The target is a bacterial M4 family metallopeptidase, possibly a single domain of the full protein. Its binding site combines helical residues, including His44, Glu45, His48 and His146, with loops bearing hydrophobic residues such as Leu108 and Leu123 and acidic ones such as Asp141. The binder is a 123-residue nanobody. All structures and binding effects described here are computed, not measured.

Target sequence: FVALMPGIHCSCDNAFWNGEQMVFGDGDGEIFNRFTIAIDVVGHELTHGVTERTANLIYRGQSGALNESLSDVFGVLIKQYALRQTASEADWIIGAGLLMPDIKGVGLRSMQTPGTAYDDPALGKDPQSPTMAGYIDTQEDDGGVHYNSGIPNHAFYRAAVAIGGAAWEKTGRIWYRALIGGELAASADFATFAGLTVSVASADYGVGSSESKMVQQAWRDVGVLA

Starting nanobody: QVQLQESGGGLVQAGGSLRLSCAASGRIFSDLAMGWFRQAPGKEREFVTAIAWSGGSTNYADSVKGRFTISRDNAKNTAYLQMNSLKPEDTAVYYCAGSLFPNPTLERVYLYWGQGTQVTVSS

Numbering is sequential along each chain, with no antibody scheme applied. Each mutant is made from and compared with the working design, the best one so far.

## Mutant 1

For D31N+F101L, the model expects binding to fall. In the starting design, CDR1 Asp31 hydrogen-bonds to target His44, His48, Tyr59 and His146, while CDR3 Phe101 rests against target Leu99, Gly107, Leu108, Tyr118 and Leu123. The mutant has no reliable pose, so the loss cannot be traced to either replacement.

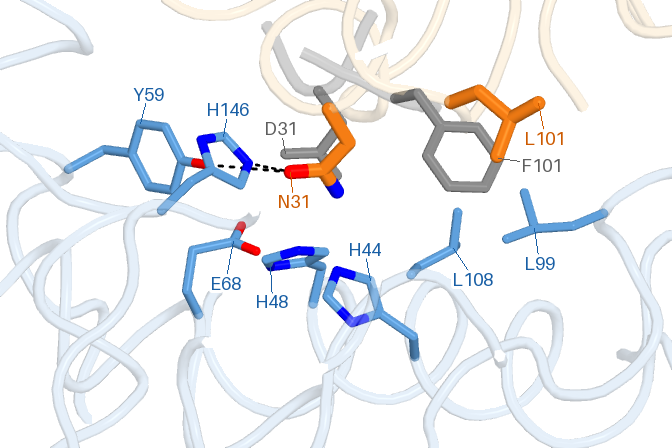
D31N+F101L near target His44, His48, Leu99 and Leu108, with old side chains gray, new ones orange and target residues blue. Throughout, dashed lines are the polar contacts of just the one model drawn; the text follows the consensus of the predictions, so the two can differ.

## Mutant 2

Introducing D31N+L106K leaves predicted affinity about the same. The pose shifts, and Asn31 keeps only the hydrogen bond to target His146. Lys106 grazes target Ala122, whereas leucine packed against both it and Ile103. Shedding a negative charge near target Glu45 and Glu68 may offset the lost bonds. This tolerance suggests that F101L was the costlier replacement in mutant 1.

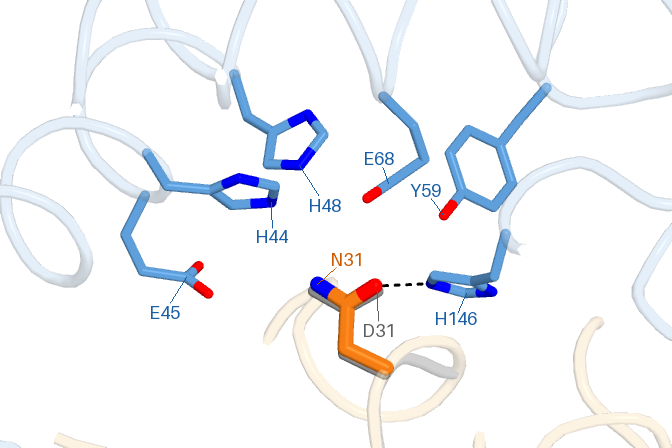
D31N with target His44, Glu45, His48, Tyr59, Glu68 and His146.

## Mutant 3

If F29S+V109L were made, binding would probably be unchanged. Neither side chain at CDR1 position 29 makes a lasting target contact, and CDR3 Leu109 meets target Leu123 as valine did. The starting sequence remains the working design.

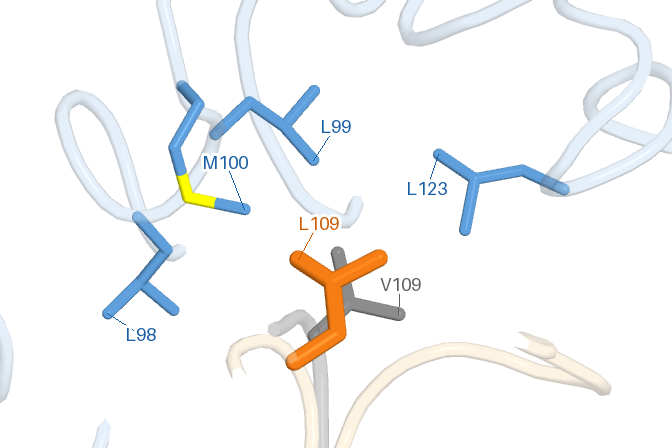
V109L with target Leu99, Met100 and Leu123.

## Mutant 4

The predicted verdict on S54Y+F101H is that it destabilizes binding. The replacements remove CDR2 Ser54, which hydrogen-bonds to the backbone of target Asp141, and the hydrophobic ring of binder Phe101. No dependable pose emerges. Tyrosine may be too bulky, or histidine too polar for its leucine-rich surroundings.

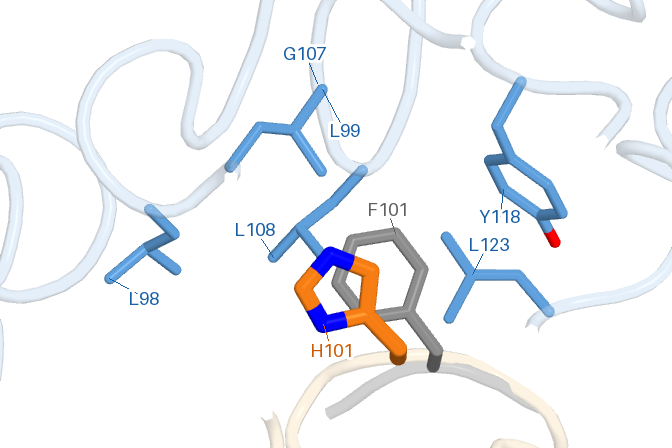
F101H with target Leu99, Leu108, Tyr118 and Leu123.

## Mutant 5

Judged against the working design, S54G confers improved predicted binding. Gly54 gives up the serine's hydrogen bond and only brushes target Asp141 and Asp142. As the pose shifts, binder Tyr112 reaches target Ile37 and binder Arg108 leaves target Met100. These contacts do not clearly explain the gain, although glycine may let CDR2 settle more easily. S54G is carried forward.

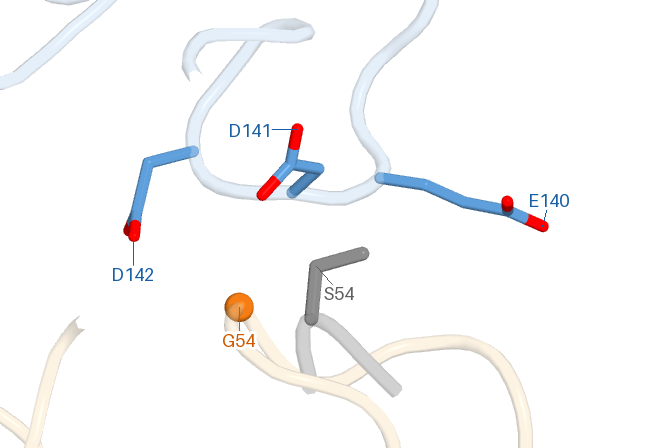
S54G with target Glu140, Asp141 and Asp142.

## Mutant 6

For D31Y+Y112H, the model expects binding to fall sharply. No trustworthy pose is found. Tyrosine plausibly cannot fit among the target histidines that hydrogen-bond to the small Asp31, but altering binder Tyr112, which lay against target Ile37, may also contribute.

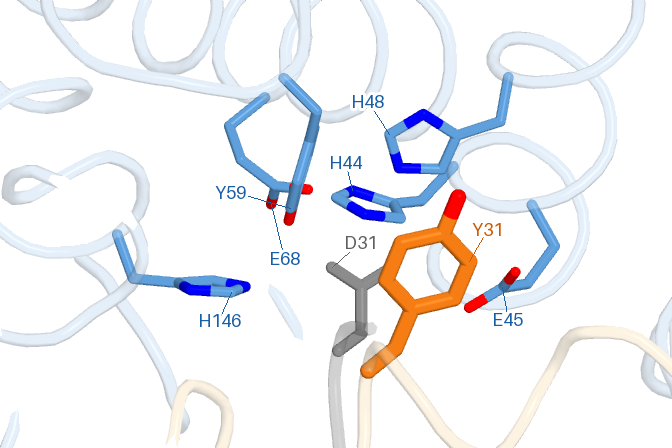
D31Y with target His44, His48, Tyr59 and His146.

## Mutant 7

Introducing S30K+F101W raises predicted affinity. Trp101 keeps every partner of the phenylalanine, adds target Leu98 and hydrogen-bonds to the backbone of target Gly107. The indole offers both a broader hydrophobic face and an NH donor. In CDR1, Lys30 retains the serine's contact with target Tyr59 and extends to His48. Either replacement could drive the gain, and both enter the working design.

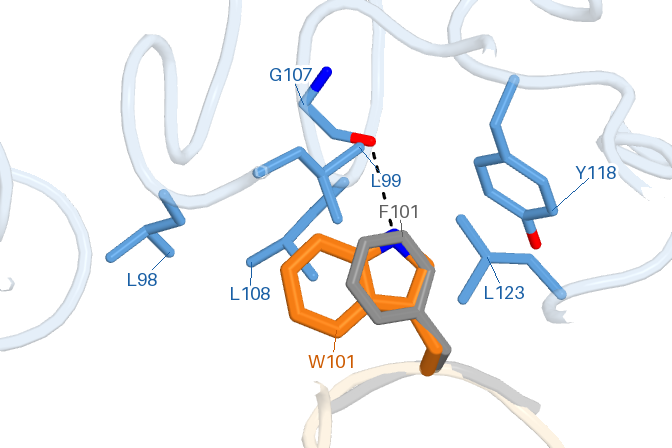
F101W with target Leu98, Leu99, Gly107, Leu108, Tyr118 and Leu123.

## Mutant 8

If W101I+V109G were made, binding would probably be severely compromised. Ile101 still touches target Leu108, Tyr118 and Leu123, but loses Leu98, Leu99 and the hydrogen bond to Gly107. Gly109 scarcely reaches target Leu123, against which valine packed. Together the smaller residues likely leave this hydrophobic patch underfilled.

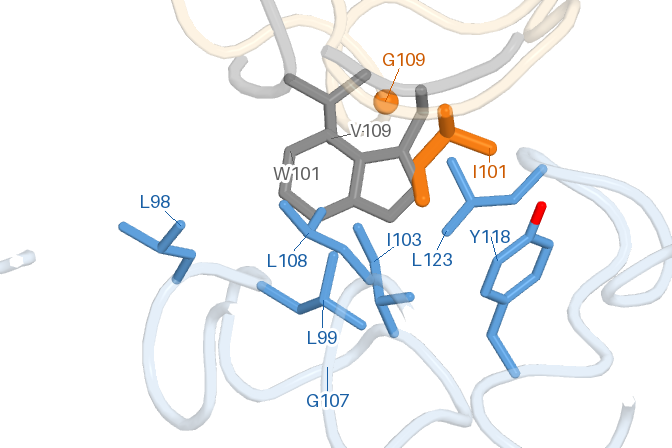
W101I+V109G with target Leu98, Leu99, Leu108 and Leu123.

## Mutant 9

D31Y+W101I is predicted to be strongly destabilizing for binding. It removes both the hydrogen-bonding Asp31 and the broadly packed Trp101 of the binder, and yields no reliable pose. Each replacement has already appeared in a much poorer mutant, but never alone, so their shares are unresolved.

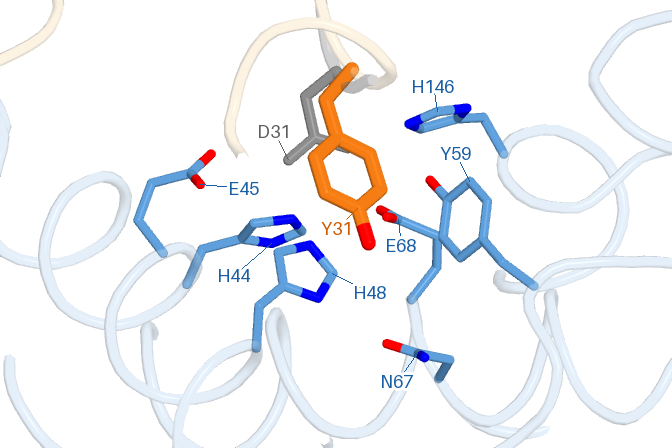
D31Y laid onto the earlier design's pose, with target His44, His48, Glu68 and His146.

## Mutant 10

Relative to the working design, R27N+K30F confers little change in predicted binding. CDR1 Arg27 forms salt bridges with target Asp13 and Glu52 but sits near the like-charged Arg53. Asn27 only skims the target helix, and Phe30 keeps target Tyr59 while losing His48. Relief of the repulsion may balance these losses, though the contacts leave this uncertain. Neither replacement is kept.

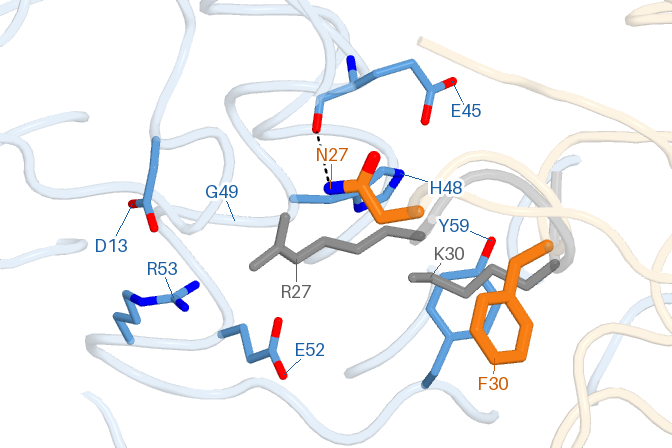
R27N+K30F with target Asp13, His48, Glu52, Arg53 and Tyr59.

## Mutant 11

For L100E, the model expects binding to drop. CDR3 Leu100 lies against target Val41 and Leu108. Glutamate keeps only Leu108 and brings a negative charge close to target Glu45, so lost packing and repulsion probably act together.

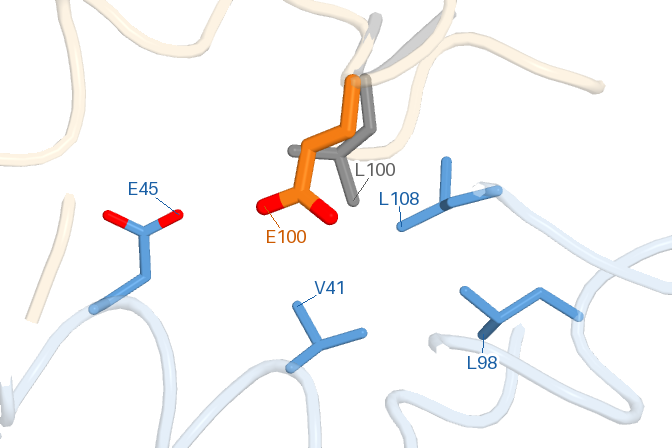
L100E with target Val41, Glu45 and Leu108.

## Mutant 12

Introducing P102R+V109L increases predicted affinity. Where CDR3 Pro102 touched target Tyr118, arginine forms a salt bridge with target Glu140 and both packs against and hydrogen-bonds to Tyr147. Leu109 adds target Ala122 to its Leu123 contact. Since V109L brought no evident gain in mutant 3, arginine is the likelier cause, although it is not tested alone. Both are carried forward.

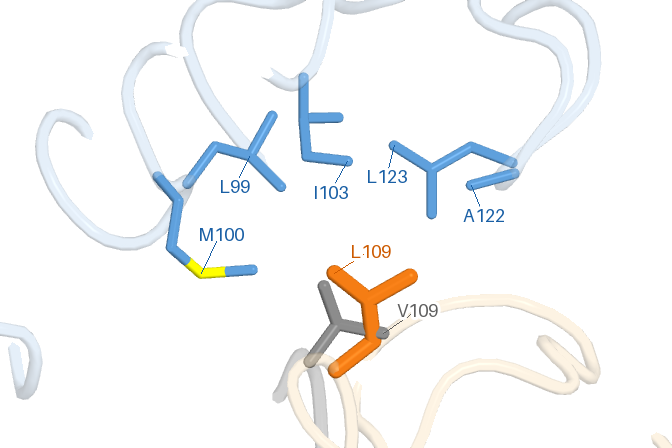
V109L with target Ala122 and Leu123.

## Mutant 13

If K30S+W101F were made, binding would probably be weakened. Ser30 loses target His48 and the salt bridge that Lys30 now makes with target Glu52. Phe101 loses target Leu98 and the hydrogen bond to Gly107. This reversal supports the pairing from mutant 7 without separating its members.

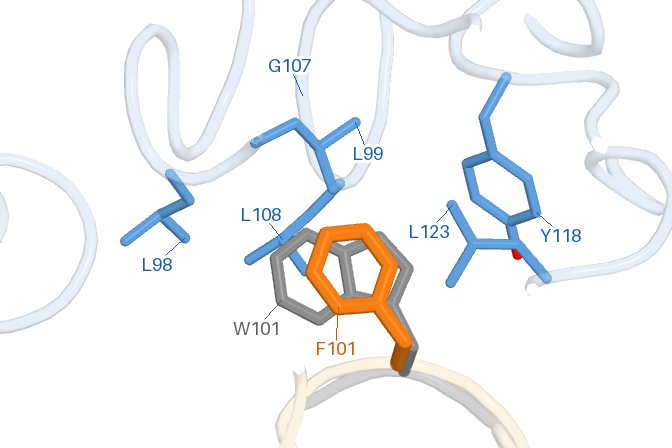
W101F with target Leu98, Leu99, Gly107 and Leu108.

## Mutant 14

The predicted verdict on W101V is that it greatly destabilizes binding. Of the tryptophan's target partners, valine retains only Leu123, and binder Trp53 also loses target Asp141. This single replacement shows the importance of position 101, where a short side chain apparently cannot span the patch.

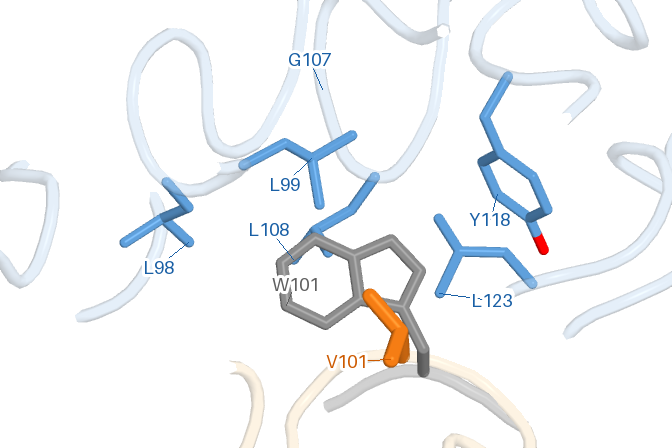
W101V with target Leu98, Gly107, Leu108, Tyr118 and Leu123.

## Resulting design

The best design is mutant 12, which carries S30K+S54G+F101W+P102R+V109L. It has a confidently modelled interface and is predicted to bind far better than the starting nanobody.

Final sequence: QVQLQESGGGLVQAGGSLRLSCAASGRIFKDLAMGWFRQAPGKEREFVTAIAWGGGSTNYADSVKGRFTISRDNAKNTAYLQMNSLKPEDTAVYYCAGSLWRNPTLERLYLYWGQGTQVTVSS

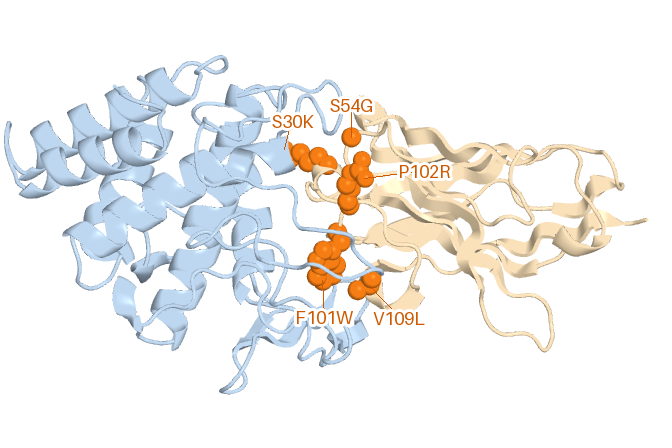
The final complex, with the target pale blue, the binder pale orange and side chains that differ from the start as orange spheres.

The predictions favor a hydrophobic CDR3 core, with tryptophan at binder position 101 covering the patch around target Leu99, Leu108 and Tyr118 and bonding to the Gly107 backbone. Beside it, they favor leucine at 100, valine or leucine at 109, and probably arginine at 102 to reach target Glu140 and Tyr147.

In CDR1, position 31 appears to suit a small polar residue, aspartate or asparagine, facing the target histidines. Lysine at 30 is favored together with Trp101, although positions 27, 29 and 30 tolerate some change. In CDR2, glycine is preferred at 54, beside the packed Trp53. The predictions argue against smaller residues at 101, glutamate at 100 and, on the evidence of paired replacements only, tyrosine at 31 or 54 and glycine at 109.